# Nanobody substitutions against a Sphingomonas heme-binding protein

The target is a heme-binding protein, or possibly one domain of it, from an unclassified Sphingomonas: MNANLHQARKFCESVLEHAERYNLNVSVVAVDKGGHLIAMYRTDHAIFASAEAARRKAVAASALAMPTSSMVDMFRNDPLVTTALSASGDMLVVPGGFPMIVDGNCVGGYGIAGGHYSEDEMLGGRALAALAGRDYEPA

The starting nanobody, numbered sequentially along its chain, is: QVQLQESGGGLVQPGGSLRLSCAASGSIAGIDHVGWYRQAPGKQREPVAISVLGRYTEYAEPVKGRFTISRDNAQNKVYLQMNSLKPEDTAVYYCWLRGSGTSENSWGQGTQVTVSS

The predicted pose of the binder on its target:
């Protein structure tokens, strides 16, 4: 299964719903497995740099198939790796990136940026929890 | 693939409490999504509690304030604390998890919870 616009829209809209609830201004981006843009939303008051930051978080999550906060945790005692990945220009290893998982496979990534990175992560985490609760598949 | 086994179900009176446990056959430290679903007779399986990254939690409306999901990574267990139980909570409860980058959805076999006088 490849990443598609329908799935990207569901995530991004859930993030925007949560951002409104928490009065946060963010950009949210979805990319496919190759890092190509699928969707981008920027709230009216998000700083303009947030869109590119969100894209880079999405690319990082897609490329490594894990949340960017997990990358930070994994390399906590070896910051050279996270610094090197972020220095590549295409990735940003900062909380707020999440892999797009379809049928157990990473097919892309999501990124949220605009607030403190803990707020960015919270928006993504709550969006994913809400969607998992609505979009289950019984065995 | 991680194997899951639920326990802690049973018969309980309305207003009572149960604590469901889900034992995993391997490490859950890298597992991003954990949850509990339930299936009542004649109904589709529905989400009860979903946790992302161990702290971003969503609960179904009927159980908010009564149920609490938690996890113990050291013991590779996921829990559902169920308080103030109602007859409407009667169902088979299933543990669920999904990791990033390494795993498919994993489901337990289910444990029966019956709330009746």
């Amino acid at each position: 299964m490849n990443a598609n616009l329908h799935q990207a829209r569901k995530f991004c809209e859930s993030v925007l719903e949560h951002a409104e609830r928490y009065n946060l201004n963010v950009s949210v981006v979805a990319v496919d497995k190759g890092g190509h843009l699928i969707a981008m939303y920027r709230t009216d008051h998000a700083i303009f740099a947030s869109a590119e930051a969100a894209r880079r978080k999405a690319v990082a999550a897609s490329a490594l198939a894990m949340p960017t906060s997990s990358m930070v945790d994994m390399f906590r005692n070896d910051p050279l790796v996270t610094t090197a990945l972020s220095a590549s220009g295409d990735m940003l290893v900062v909380p707020g990136g999440f892999p797009m998982i379809v049928d157990g496979n990473c097919v892309g990534g999501y990124g949220i940026a605009g607030g403190h990175y803990s707020e960015d992560e919270m928006l993504g985490g709550r969006a994913l929890a809400a969607l998992a609760g609505r979009d289950y598949e019984p065995a | 693939q991680v194997q899951l086994q639920e326990s802690g179900g049973g018969l309980v009176q309305p207003g009572g409490s149960l604590r469901l446990s889900c034992a995993a056959s391997g490490s859950i430290a890298g597992i991003d999504h954990v949850g509990w679903y339930r299936q009542a007779p004649g109904k589709q399986r529905e989400p009860v509690a979903i946790s992302v990254l161990g702290r971003y939690t969503e609960y179904a409306e009927p159980v908010k304030g009564r149920f609490t999901i938690s996890r113990d990574n050291a013991q590779n267990k996921v829990y559902l604390q169920m308080n103030s139980l109602k007859p409407e909570d009667t169902a088979v409860y299933y543990c669920w998890l999904r990791g990033s980058g390494t795993s498919e959805n994993s489901w337990g076999q289910g444990t029966q919870v019956t709330v009746s006088s």

All structures and effects of substitutions described here are computer predictions, not measurements.

## 1. What does T57V do in CDR2?

The binder's Thr57 hydrogen-bonds through its backbone to the target's Arg126. The mutant ranks far lower than the starting design, which remains the reference. The model cannot place it confidently. Valine keeps the backbone and roughly the shape of threonine, so the lost hydroxyl may matter, perhaps by steadying CDR2.

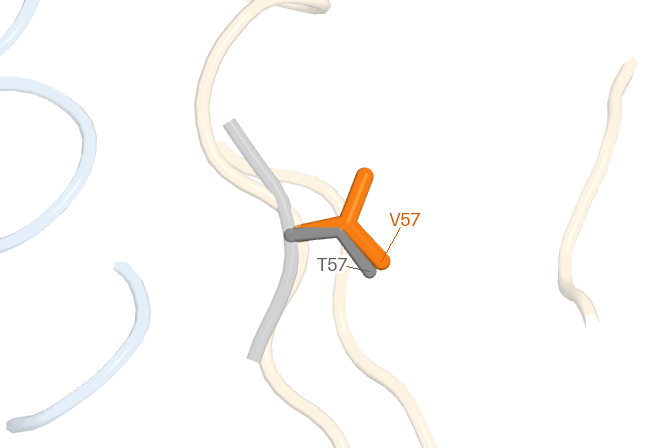
T57V overlaid on the reference pose, with no target residue near enough to draw; close-ups show old side chains in gray, new ones in orange and target residues in blue. The close-ups each come from a single predicted structure, whose polar contacts are dashed; some don't hold up in repeat predictions, and the text doesn't count them.

## 2. How does S103D fare in CDR3?

The binder's Ser103 only grazes the target's Gly104. Aspartate here is predicted to diminish binding, and the reference stands. No reliable pose emerges, though one possible reason is repulsion from the target's nearby Asp103.

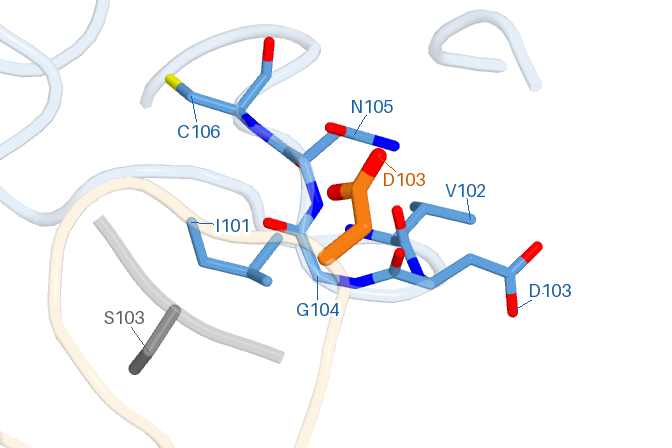
S103D overlaid on the reference pose, beside target residues Ile101 to Cys106.

## 3. What comes of E58F/E104D?

The binder's Glu58, in CDR2, rests on target Ala129 and Ala130, while its Glu104, in CDR3, brushes target Gly104. The pair comes out behind in the prediction and is dropped. Its placement is uncertain. Phenylalanine may be too bulky against this helix, but the two effects cannot be separated.

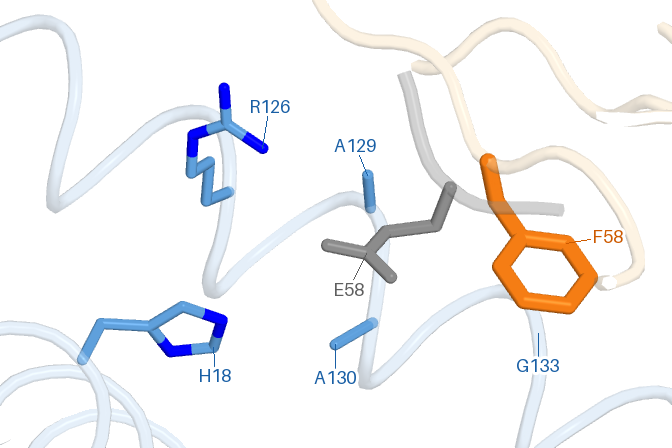
E58F with target His18, Arg126, Ala129, Ala130 and Gly133.

## 4. What happens with A29R in CDR1?

The binder's Ala29 has no consistent contact with the target. Predicted binding is greatly improved, and this mutant becomes the reference.

Arg29 has no consistent contact either, but the interface shifts. Binder Asp32 gains a hydrogen bond to target Ser70, and framework Glu46 meets target Tyr136. Binder Tyr37 trades target Ala132 and Tyr136 for Pro138, while binder Ile50 leaves target Ala129. The benefit may be indirect, through the shape of CDR1.

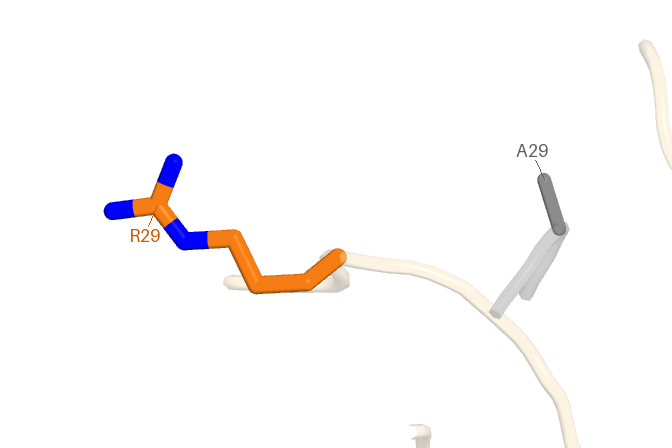
A29R, with the earlier binder overlaid on the mutant's pose and no target residue near enough to draw.

## 5. Where does H33Y/E58G/S100T lead?

In the binder, His33 of CDR1 grazes target Leu128, Glu58 lies against target Ala129, and Ser100 of CDR3 has no regular partner. The mutant ranks higher, so all three substitutions are carried forward.

Tyr33 nestles against target Pro67, Pro99, Leu128 and Tyr136, a largely nonpolar patch suited to an aromatic ring. Thr100 reaches target Met74, and Gly58 keeps only a glancing contact with Ala129. Binder Ile50 regains Ala129, and binder Arg98 moves its hydrogen bond from the backbone of target Ala139 to that of Gly104, while two packing contacts elsewhere lapse. Better nonpolar packing is a plausible reason, though no single substitution can be credited.

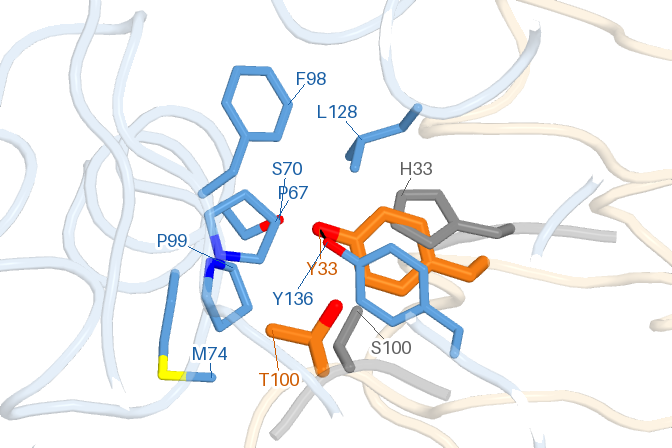
H33Y and S100T among target Pro67, Ser70, Met74, Phe98, Pro99, Leu128 and Tyr136.

## 6. What is the effect of D32G/S103D?

The binder's Asp32 sits against target Pro67 and hydrogen-bonds to Ser70; its Ser103 skims target Gly104. Predicted binding is sharply reduced, and the reference is kept.

Gly32 loses both contacts, and Asp103 just reaches target Ala65. Binder Asn105 gains a hydrogen bond, but binder Tyr56 loses its bond to target Glu121. Removing the Asp32 side chain probably hurts, although S103D was already unfavorable alone.

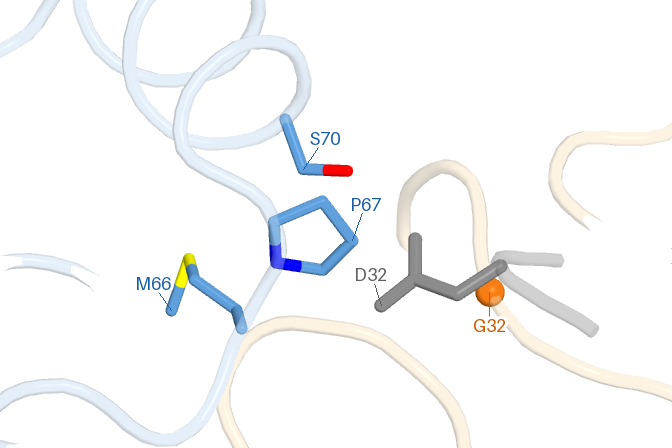
D32G beside target Met66, Pro67 and Ser70.

## 7. How does CDR3 respond to G99A/T102S?

Neither Gly99 nor Thr102 of the binder touches the target consistently. Together, the substitutions are predicted to boost binding, making this the new reference.

The new residues also lack steady partners, and binder Tyr33 loses target Pro67, so contacts do not explain the gain. Alanine is less flexible than glycine and might help settle the loop.

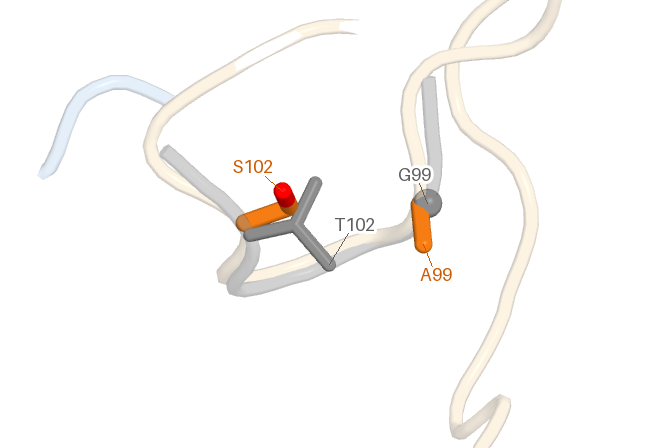
G99A and T102S, with no target residue near enough to draw.

## 8. What follows from R29Y/D32Y/G58F?

The binder's Arg29 now leans on target Met74, its Asp32 holds target Pro67 and Ser70, and its Gly58 grazes target Ala129 and Ala132. This mutant comes out far behind in the prediction and is discarded. It has no dependable pose. Three new rings may crowd the interface, and CDR1 loses two charged side chains.

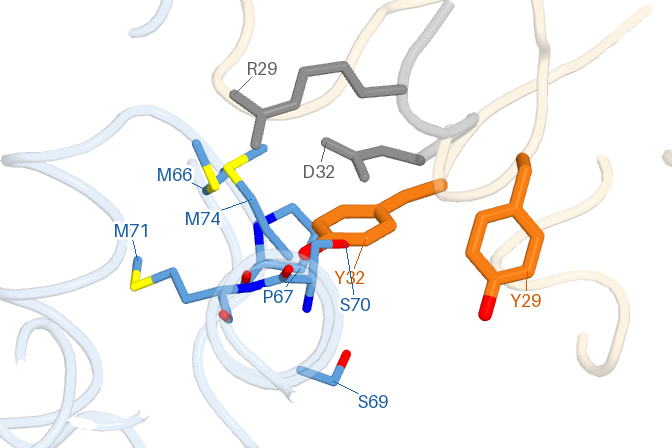
R29Y and D32Y overlaid on the reference pose, near target Met66, Pro67, Ser69, Ser70, Met71 and Met74.

## 9. What does L53Y/W96Y change?

The binder's Leu53, in CDR2, fits against target Pro67, Phe98 and Glu121, and its Trp96, in CDR3, against target Tyr136. The mutant ranks much lower, leaving the reference in place. The model finds no convincing arrangement. Tyrosine may be too large for leucine's niche, or too small to replace tryptophan.

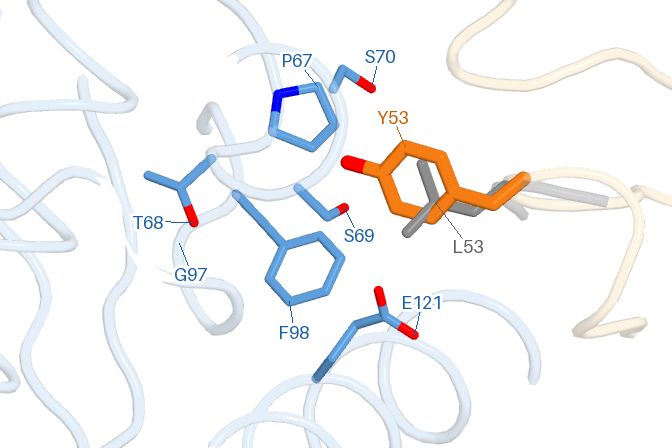
L53Y overlaid on the reference pose, near target Pro67 to Ser70, Gly97, Phe98 and Glu121.

## 10. How does D32N/Y33P/R55K turn out?

Binder Asp32 contacts target Pro67 and Ser70, and binder Tyr33 covers target Pro99, Leu128 and Tyr136. In CDR2, Arg55 forms a salt bridge with target Glu121. The trio is predicted to diminish binding greatly and is not kept.

The pose is uncertain. Asparagine and lysine are conservative replacements, whereas proline removes a ring and constrains the backbone, making it a likely but unproven contributor.

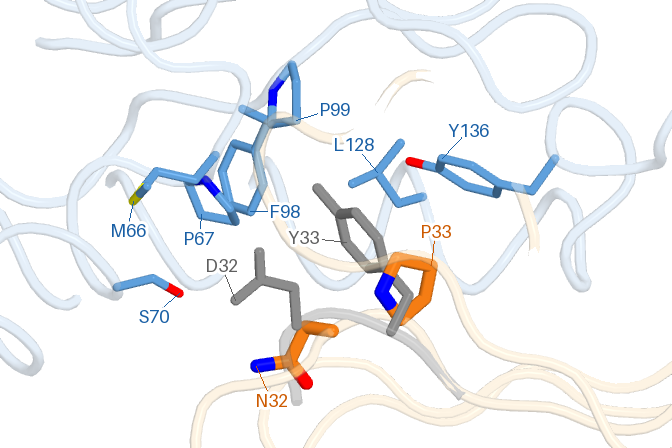
D32N and Y33P overlaid on the reference pose, with target Met66, Pro67, Ser70, Phe98, Pro99, Leu128 and Tyr136.

## 11. What results from I50V/G101Y/S102D?

The binder's Ile50, in CDR2, lies on target Ala129, Ala132 and Tyr136. In CDR3, Gly101 brushes target Met66 and Met74, while Ser102 has no steady partner. Predicted binding is much reduced, so the reference stays.

The shorter Val50 no longer reaches Tyr136, Tyr101 rests on Met74, and Asp102 makes no lasting contact. Binder Tyr33 also loses target Leu128, and binder Tyr56 loses target Glu121. These losses seem to outweigh the added packing.

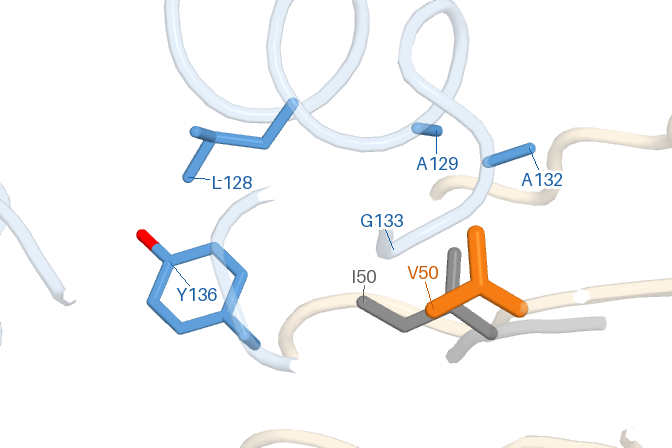
I50V with target Leu128, Ala129, Ala132, Gly133 and Tyr136.

## 12. What about Y59V in CDR2?

The binder's Tyr59 makes only light contact with target Ala129 and Ala132. Predicted binding is essentially unchanged, and the reference is retained. Val59 still grazes Ala132, suggesting that the ring contributes little at this edge.

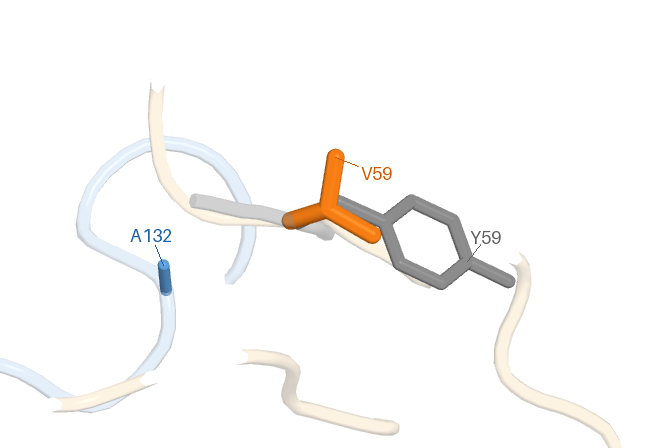
Y59V beside target Ala132.

## 13. How does Y33N/G58F compare?

Binder Tyr33 sits on target Pro99, Leu128 and Tyr136, while binder Gly58 skims target Ala129 and Ala132. The mutant ranks far lower and is set aside. It cannot be positioned with confidence. Small, polar asparagine seems a poor match for the nonpolar patch. Phe58 has also appeared in three unfavorable mutants, though never alone.

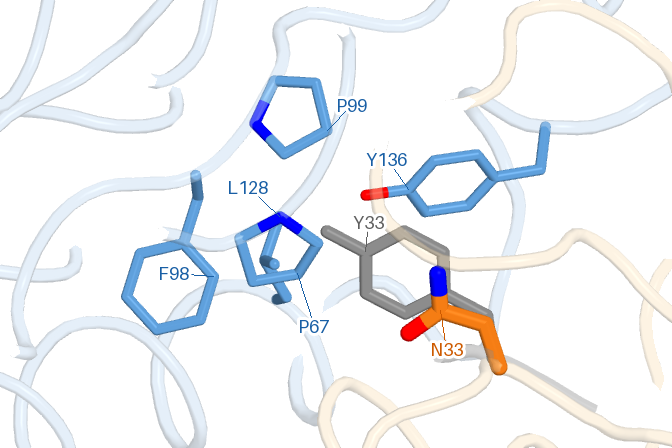
Y33N overlaid on the reference pose, with target Pro67, Phe98, Pro99, Leu128 and Tyr136.

## 14. What does W96I/R98K do in CDR3?

The binder's Trp96 meets target Tyr136, and its Arg98 lies along target Ile101 while hydrogen-bonding to the Gly104 backbone. The pair comes out far behind in the prediction, and the reference holds.

Ile96 has no steady contact, and Lys98 bonds to the backbone of target Ala65 instead. Binder Asn105 picks up a backbone hydrogen bond with target Gly104, which apparently cannot replace the packing of the two larger side chains.

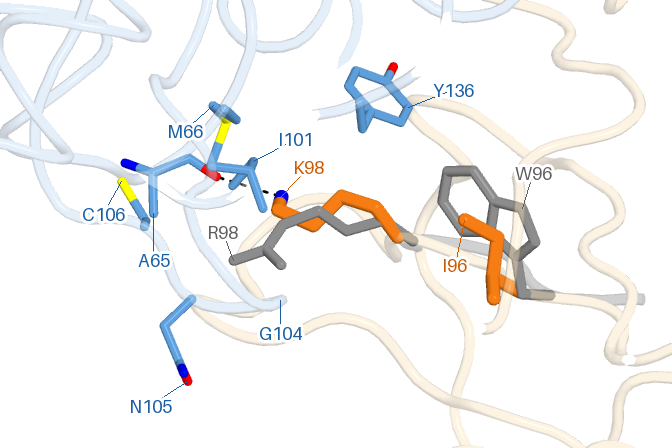
W96I and R98K with target Ala65, Met66, Ile101, Gly104, Asn105, Cys106 and Tyr136.

## 15. What comes of D32N/G101Y?

Binder Asp32 engages target Pro67 and Ser70, and binder Gly101 lightly touches target Met66 and Met74. Predicted binding is strongly reduced, and neither substitution is kept.

Asn32 preserves both contacts and Tyr101 presses on both methionines, but binder Tyr56 loses target Glu121. The same loss accompanied G101Y in mutant 11, so the ring may nudge the binder out of position. The missing charge at position 32 could also matter.

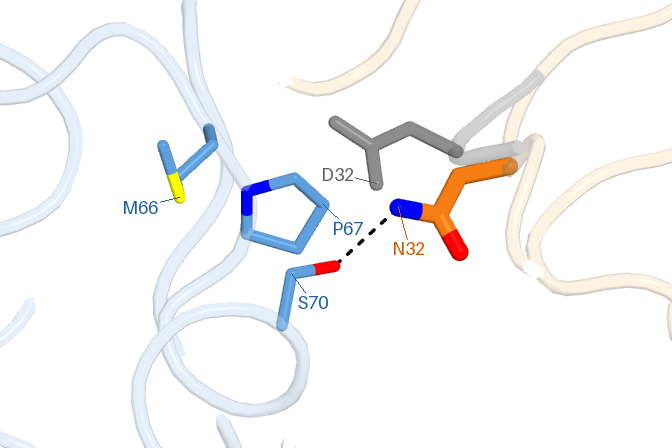
D32N beside target Met66, Pro67 and Ser70.

## 16. What happens with Y33N/Y56F/E104D?

Binder Tyr33 covers target Pro99, Leu128 and Tyr136, and binder Glu104 grazes target Gly104. In CDR2, Tyr56 hydrogen-bonds to target Glu121 and lies across Glu121, Met122, Gly125 and Arg126. The mutant ranks far lower, and the reference is unchanged.

The binder adopts a different pose: Asn33 brushes target Leu64, Phe56 meets target Val81, and Asp104 forms a salt bridge with target Lys33. Losing both a ring and a hydroxyl may leave too little to hold the original site.

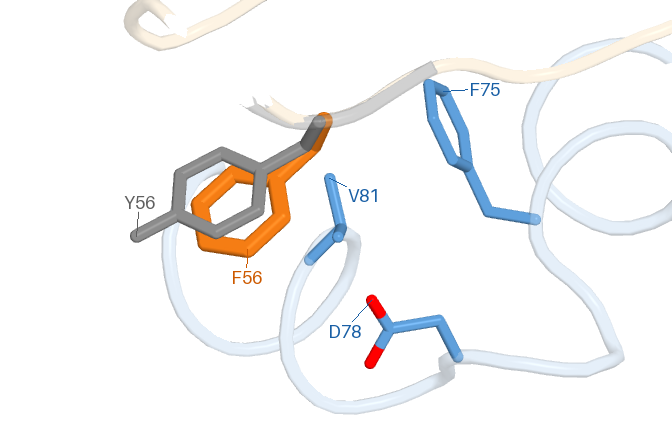
Y56F, with the reference binder overlaid on the mutant's pose, near target Phe75, Asp78 and Val81.

## What does this target want from a binder?

The best design is mutant 7, carrying A29R/H33Y/E58G/G99A/S100T/T102S. It ranks far higher than the start and has a confidently predicted interface: QVQLQESGGGLVQPGGSLRLSCAASGSIRGIDYVGWYRQAPGKQREPVAISVLGRYTGYAEPVKGRFTISRDNAQNKVYLQMNSLKPEDTAVYYCWLRATGSSENSWGQGTQVTVSS

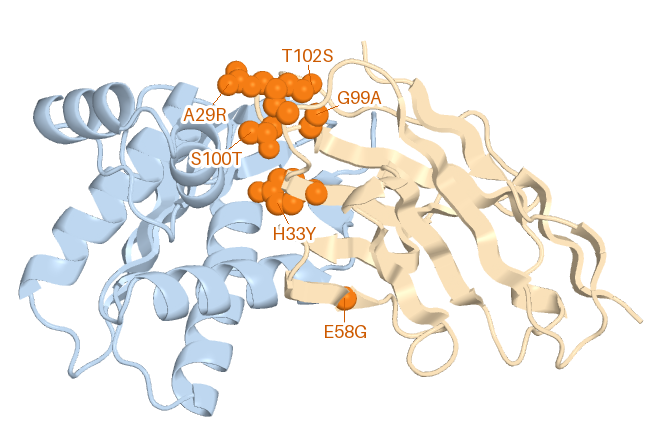
The final complex, with the target in pale blue, the binder in pale orange and side chains that differ from the start as orange spheres.

The predictions favor nonpolar cover for the target's Leu128, Ala129, Ala132 and Tyr136, shared among the binder's aromatic Tyr33 and Trp96 and aliphatic Ile50 and Val52. Binder Leu53 fits against target Pro67 and Phe98, and Thr100 against Met66 and Met74. Framework Tyr37, Pro47 and Trp107 extend the interface along the target's C-terminal stretch.

The favored polar partners are binder Arg55 and Tyr56 for target Glu121, Asp32 for target Ser70, and Arg98 for the target's Gly104 backbone. Single substitutions support arginine at binder position 29 and threonine at 57, while position 59 tolerates valine.

The predictions argue against aspartate at binder position 103. More tentatively, since these substitutions came in groups, they discourage rings at binder positions 53, 58 and 101, replacing Asp32, and shrinking Tyr33 or Trp96.